# Side-chain substitutions in a minibinder against a bacterial flavoprotein

The target was a bacterial DNA/pantothenate metabolism flavoprotein C-terminal domain-containing protein.

Target sequence: MKKILITAGPTREKIDPVRFISNFSTGRLGYLLAELAKKKGFGVILITGPTSLKPPKGIKIIYIESAKELKKEVLKYIGRVDCLIMAAAVGDYRPRKIERNKIKSKKKLLLSLVRNPDILKQAGKKKRKNQVFVGFALETENFLPNGLKKMTEKNLDFLVLNNPGFFGEAKERKMVKLIDKKGNLINLSSLSKKQIAKKILDEVENYLGK

Starting sequence of the 69-residue binder: MSDEPIELTFEIYDANENLLDVVNVVIDPKTGEVEYSVDERGELKIIGAKAKVYPNGDIDLQLDMEPVQ

Folding the sequences together gives this model.
Amino acid sequence: MKKILITAGPTREKIDPVRFISNFSTGRLGYLLAELAKKKGFGVILITGPTSLKPPKGIKIIYIESAKELKKEVLKYIGRVDCLIMAAAVGDYRPRKIERNKIKSKKKLLLSLVRNPDILKQAGKKKRKNQVFVGFALETENFLPNGLKKMTEKNLDFLVLNNPGFFGEAKERKMVKLIDKKGNLINLSSLSKKQIAKKILDEVENYLGK
Amino acid sequence: MSDEPIELTFEIYDANENLLDVVNVVIDPKTGEVEYSVDERGELKIIGAKAKVYPNGDIDLQLDMEPVQ
Repeated sequence: MKKILITAGPTREKIDPVRFISNFSTGRLGYLLAELAKKKGFGVILITGPTSLKPPKGIKIIYIESAKELKKEVLKYIGRVDCLIMAAAVGDYRPRKIERNKIKSKKKLLLSLVRNPDILKQAGKKKRKNQVFVGFALETENFLPNGLKKMTEKNLDFLVLNNPGFFGEAKERKMVKLIDKKGNLINLSSLSKKQIAKKILDEVENYLGK
Repeated sequence: MSDEPIELTFEIYDANENLLDVVNVVIDPKTGEVEYSVDERGELKIIGAKAKVYPNGDIDLQLDMEPVQ
């Protein structure tokens, strides 16, 4: 039985007891991946950040909050699985210092931010030849050259690229592409999240079974 | 140094864990220019933002806020 480690949801970094840095992720794609992988007969380990989603049944679930917690759990299990899918929306930054007491100013928030570890890159250093690693990244241009570069830097077999939507009115068009190591590009922009999850798992299954 | 925009989401709660606001910030890593928005559920208005992006990737960020009237 092939095993897949899937990460999902946002990370959360504390600023003080009542405020934290997060990101705009529901965890839906990662949870869909976990559910569909289980239905395909994979053994599934799901490491998840905070979400309102109902936990999938019959799946080992590990709850985390911060990027450092996520890194610890990913590296703990990476040697026990055939595939890693890093679908968590991992925050790139955390406060240098967590305040023990609530910051009293209601008019100003001052933060010194330091980078969180690049978990996928670190996992890539531990990758075995028979493992499949799938990553996600934001890109705005030169999708194939930039995607292939990131795949090499992080030792990935597949990369899912999407455009950022932050500047957007709600009407910004979705762009989602899947790239493999051979430079094949599959446009997923017209698909639902469930269909995207299925397509990713089909590619992973083919790679692992062949 | 990455050329990708730096996206941060801030969740702000009261002492009773009620969500007061969700603030989204995008920082250009090359220029330090900051764009920001507040979710429609927000109790706070962002009236200014400044960032300094250091060569090592660290960031100093200031958000100036006031309650929505």

Nothing was measured in a laboratory; all structures and outcomes here were computed predictions.

## 1. T9L

The substitution T9L, in the binder's first strand, made predicted binding stronger than that of the starting design. The threonine had formed a backbone hydrogen bond with the target's S22, whereas the leucine was modelled against the target's F166.

Leucine offers an aromatic ring more nonpolar surface than threonine does, so improved hydrophobic packing was a plausible reason for the gain. This mutant became the best design so far.

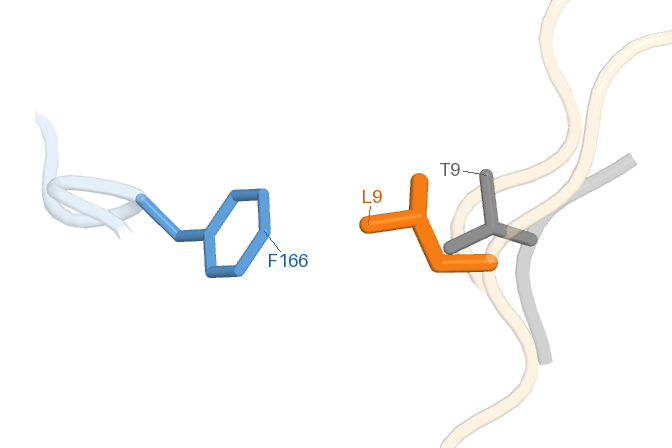
T9L beside the target's F166, with the old side chain in gray, the new one in orange and the target residue in blue. Each close-up shows one of several predicted models, with close polar atoms joined by dashes; the text follows the consensus of the predictions, so the two can differ.

## 2. E7R

With E7R, also in the first strand, the modelled interface neither improved nor deteriorated. The glutamate had no consistent partner on the target, and the arginine only grazed the target's L138. Elsewhere, the binder's N24 met the target's F24, and the binder's E4 approached the similarly charged target residue E139.

A charge reversal was probably tolerated because this side chain took so little part in the interface. The substitution was not kept.

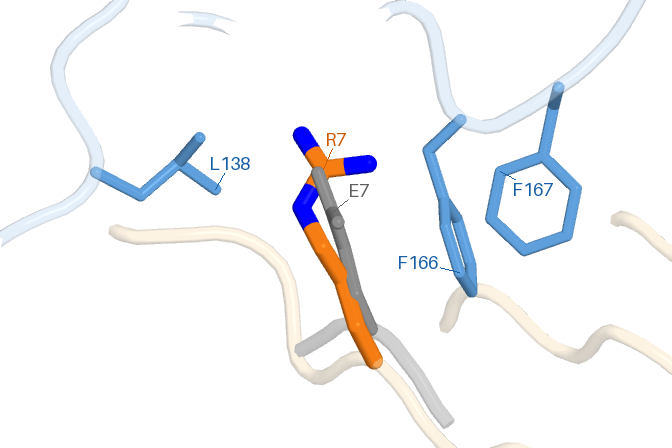
E7R with the target's L138, F166 and F167.

## 3. M65P

The calculation strongly disfavored M65P, in the binder's fifth strand. The methionine had made a backbone hydrogen bond with the target's K107 and rested against L109. Proline lay against the target's K106, K107 and K108 but preserved neither original interaction, and the binder's L8 also lost contact with the target's Y93.

Proline has no amide hydrogen to donate, and its ring restricts the backbone, so it probably disturbed the pairing between binder and target strands. M65 was retained.

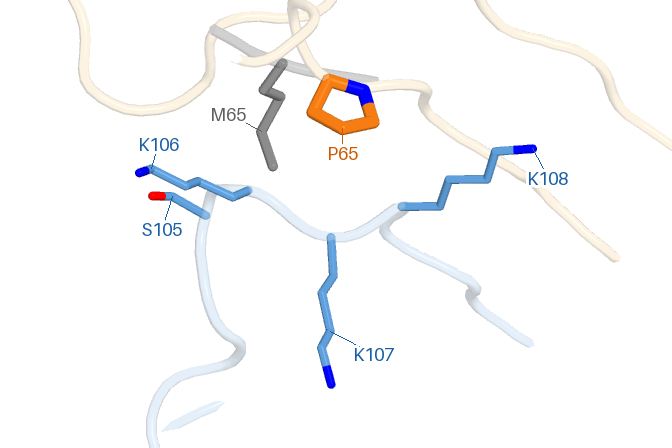
M65P with the target's S105, K106, K107 and K108.

## 4. F10I

The first-strand mutant F10I was about level with the best design so far by the score. Phenylalanine had nestled against the target's I21 and L111, while the smaller isoleucine made only glancing contact with I15, F20 and L111.

Among other changes, the binder's L61 gained contact with the target's L111, which may have compensated for the missing ring. The binder's L8 again parted from the target's Y93, this time without an overall penalty. F10 stayed.

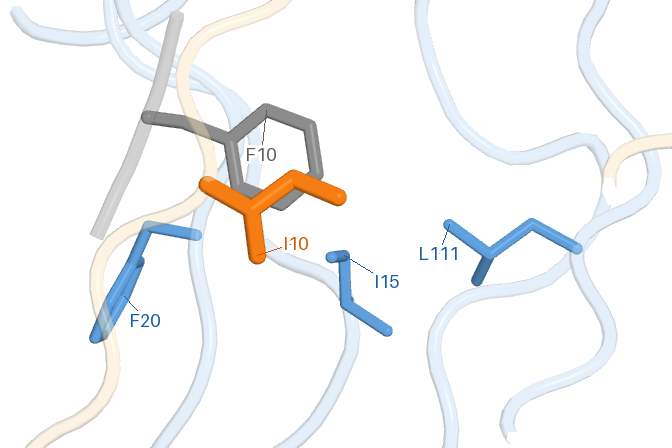
F10I among the target's I15, F20 and L111.

## 5. D14M

Predicted binding was weaker with D14M, in the loop after the binder's first strand. The aspartate had only brushed the target's V18, R19 and F20. Methionine settled against R19, and the binder shifted on the target. Binder residues I6, F10 and E11 gained contacts with the target's T140, L113 and N23, respectively, while F10 lost the target's L111 and I12 lost R19.

The aspartate may have helped shape the loop, or supplied a useful negative charge near the arginine, although no salt bridge was seen. The mutant was discarded.

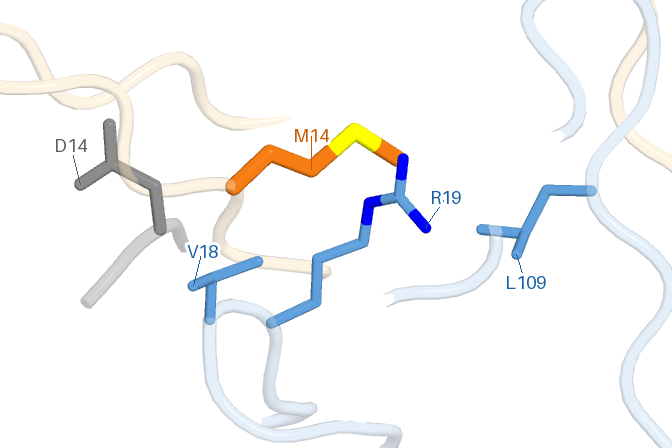
D14M near the target's V18, R19 and L109.

## 6. M65E

M65E made the binder much less likely to bind, by the model. Glutamate preserved the backbone hydrogen bond with the target's K107 and added a salt bridge to R19, but gave up methionine's contact with L109. The binder's L8 also separated from the target's Y93.

Since the backbone bond survived here, its loss could not explain both this result and that of M65P. Both substitutions removed the packing against the target's L109, suggesting that this nonpolar contact was worth more than the new charge pair. The methionine remained.

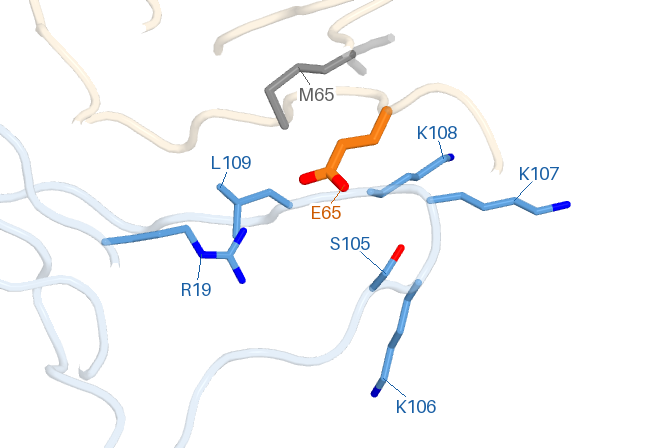
M65E with the target's R19 and the stretch from S105 to L109.

## 7. I12W

The calculation showed no real preference between I12W, in the first strand, and the best design so far. Isoleucine had leaned on the target's R19, and tryptophan reached both R19 and L109. The binder's V26 also picked up a contact with the target's F167.

The site evidently had room for a large ring, but the added contacts brought no net predicted benefit. The substitution was not carried forward.

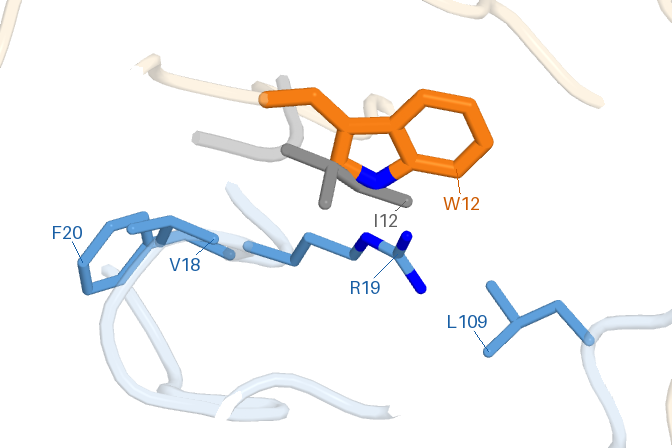
I12W with the target's V18, R19, F20 and L109.

## 8. D14V

The loop mutant D14V was inferior by the score. Aspartate's light contacts with the target's V18, R19 and F20 gave way to no lasting contact at all, although the binder's E11 gained one with the target's F20.

Two differently shaped hydrophobic residues had now fared worse than aspartate. This supported the inference that its charge or its influence on the loop mattered, despite its marginal contact. D14 was kept.

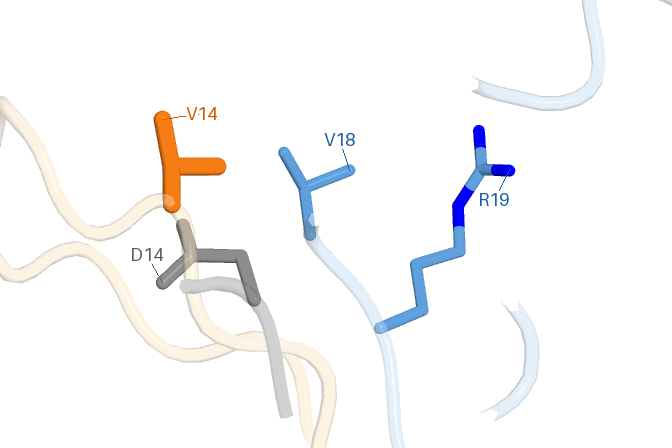
D14V near the target's V18 and R19.

## 9. D58L

The modelled interface deteriorated sharply with D58L, in the fifth strand. Aspartate had formed a salt bridge with the target's R96 and sat snugly against V114. Leucine merely skimmed the target's R96, S112, L113 and V114.

The two side chains branch in a similar way, but leucine cannot pair with the positive charge of arginine. Loss of the salt bridge was therefore the likeliest cause, and the aspartate was left in place.

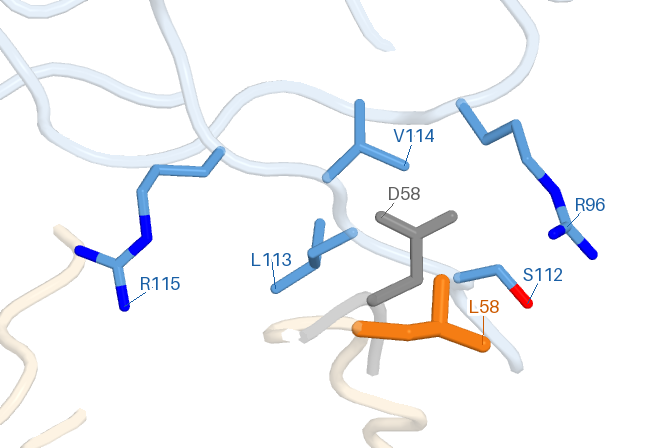
D58L with the target's R96 and the stretch from S112 to R115.

## 10. I12F

I12F was favored by the calculation. Phenylalanine maintained isoleucine's contact with the target's R19 and extended to L109. The binder's Y13 and N24 gained packing with the target's V18 and F24, respectively. Meanwhile, the binder's D60 lost its hydrogen bond to the target's S112, and its E4 moved near the target's E139.

An aromatic ring can lie along an arginine while also covering a leucine. Tryptophan had reached the same two residues without benefit, however, so those contacts alone did not explain the gain; perhaps the smaller ring fitted more comfortably. The best design so far now carried T9L and I12F.

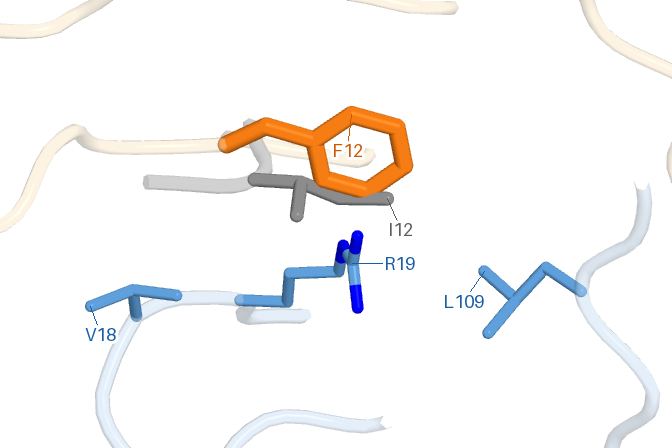
I12F with the target's V18, R19 and L109.

## 11. M65P

When M65P was introduced into the design carrying T9L and I12F, predicted binding was far weaker. Methionine had made its backbone hydrogen bond with the target's K107 and lain along K107, K108 and L109. The mutant could not be placed on the target with confidence, so its contacts could not be interpreted.

The result agreed with the earlier proline substitution and suggested that F12 could not make up for a disturbance here. The mutant was dropped.

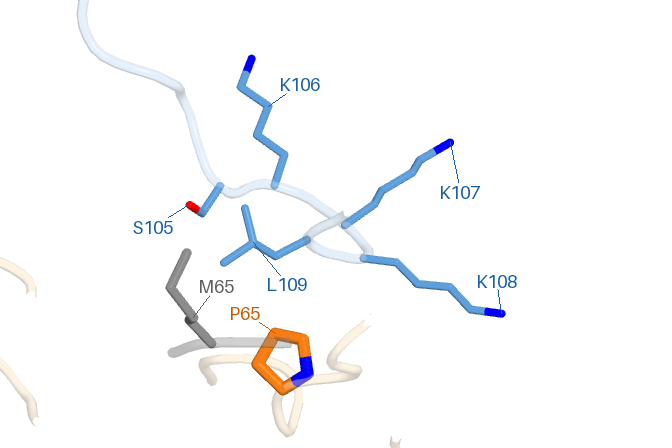
M65P beside the target segment from S105 to L109.

## 12. D64N

The fifth-strand substitution D64N left the binder about as likely to bind, by the model. Aspartate and asparagine both made only faint contact with the target's K107 and K108. The binder's L8 and E11 lost packing with the target's I21 and S22, respectively.

Removing a negative charge near two lysines might have been costly, but D64 had formed no salt bridge with either, unlike D58 with its arginine. The best design so far was unchanged.

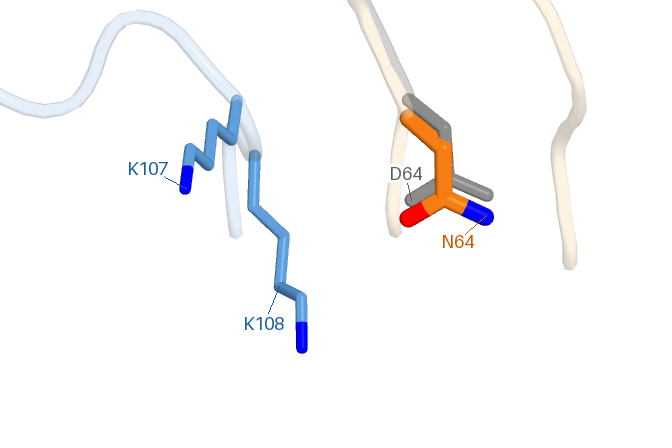
D64N next to the target's K107 and K108.

## 13. N16D

Predicted binding was essentially unchanged by N16D, in a binder loop. Neither asparagine nor aspartate engaged the target consistently, and the loss of contact between the binder's L8 and the target's I21 had no evident cost.

The position appeared to lie outside the interface, where a residue of similar size could be accommodated. The substitution was not adopted.

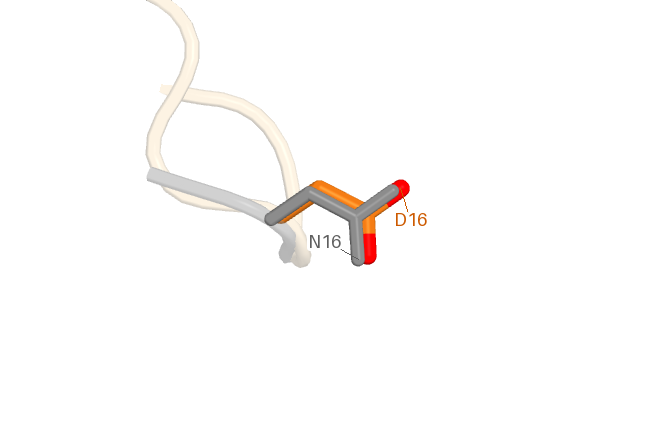
N16D, with no target residue near enough to be drawn.

## 14. E4D

By the score, the loop mutant E4D was neither superior nor inferior. Glutamate had been close to the target's negatively charged E139, whereas the shorter aspartate had no regular target contact. The hydrogen bond between the binder's D60 and the target's S112 also returned.

Separating like charges can help, but this repulsion was probably mild, perhaps because the loop could move or water screened the charges. E4 was retained.

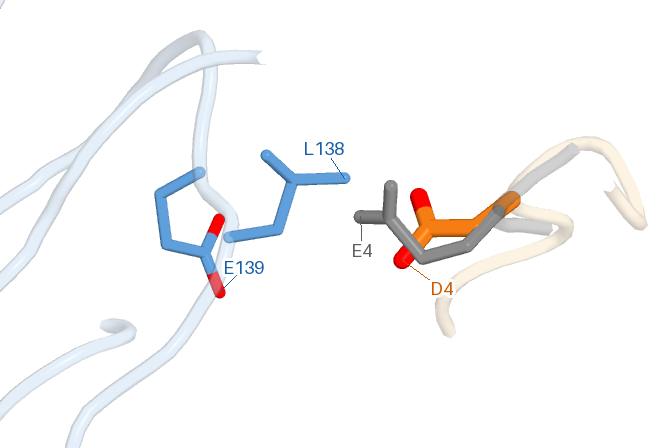
E4D with the target's L138 and E139.

## 15. Y13I

The modelled interface deteriorated with Y13I, in the first strand. Like tyrosine, isoleucine formed a backbone hydrogen bond with the target's V18 and contacted both V18 and F20.

The partners were the same, so they did not explain the decline. Possibly the broad tyrosine ring covered the target's F20 better than a compact, branched side chain could. The tyrosine stayed.

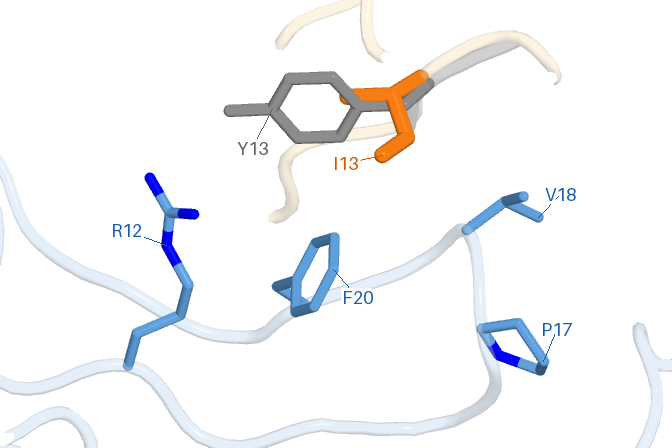
Y13I with the target's R12, P17, V18 and F20.

## The final design

The best design overall carried T9L and I12F. It was far superior to the starting design by the score, and its interface was predicted with confidence.

Final sequence: MSDEPIELLFEFYDANENLLDVVNVVIDPKTGEVEYSVDERGELKIIGAKAKVYPNGDIDLQLDMEPVQ

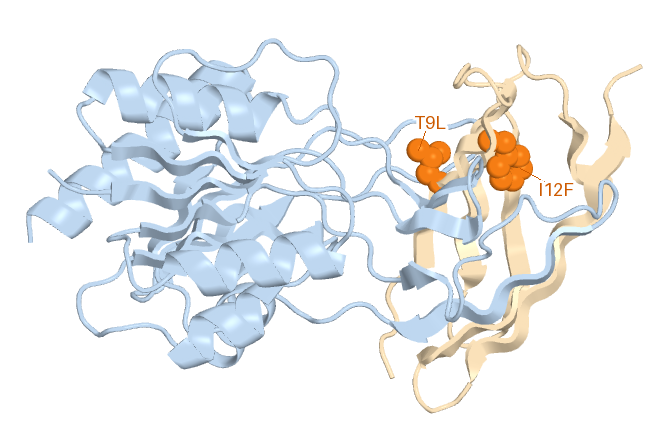
The whole final complex, with the target in pale blue, the binder in pale orange and the side chains from T9L and I12F as orange spheres.

## What this target wants from a binder

The predictions favored a binder that paired two strands with the target through backbone hydrogen bonds. Binder residues 9, 11 and 13 bonded to the target's S22, F20 and V18, while residues 59, 61, 63 and 65 bonded to its L113, L111, L109 and K107.

Along the binder's first strand, the calculation preferred leucine to threonine at 9, phenylalanine to isoleucine at 12, and tyrosine to isoleucine at 13. Tryptophan at 12 brought no gain, and position 10 accepted either phenylalanine or isoleucine. In the final model, L9 lay against the target's S22, N23 and F24 rather than F166, so its exact partner was uncertain. In the fifth strand, the predictions favored aspartate at 58, opposite the target's R96, and nonpolar methionine at 65, against its L109.

The substitutions to avoid, by the model, were above all proline or glutamate at 65 and leucine at 58, followed by methionine or valine at 14 and isoleucine at 13. Those tried at the peripheral binder positions 4, 7, 16 and 64 made little predicted difference.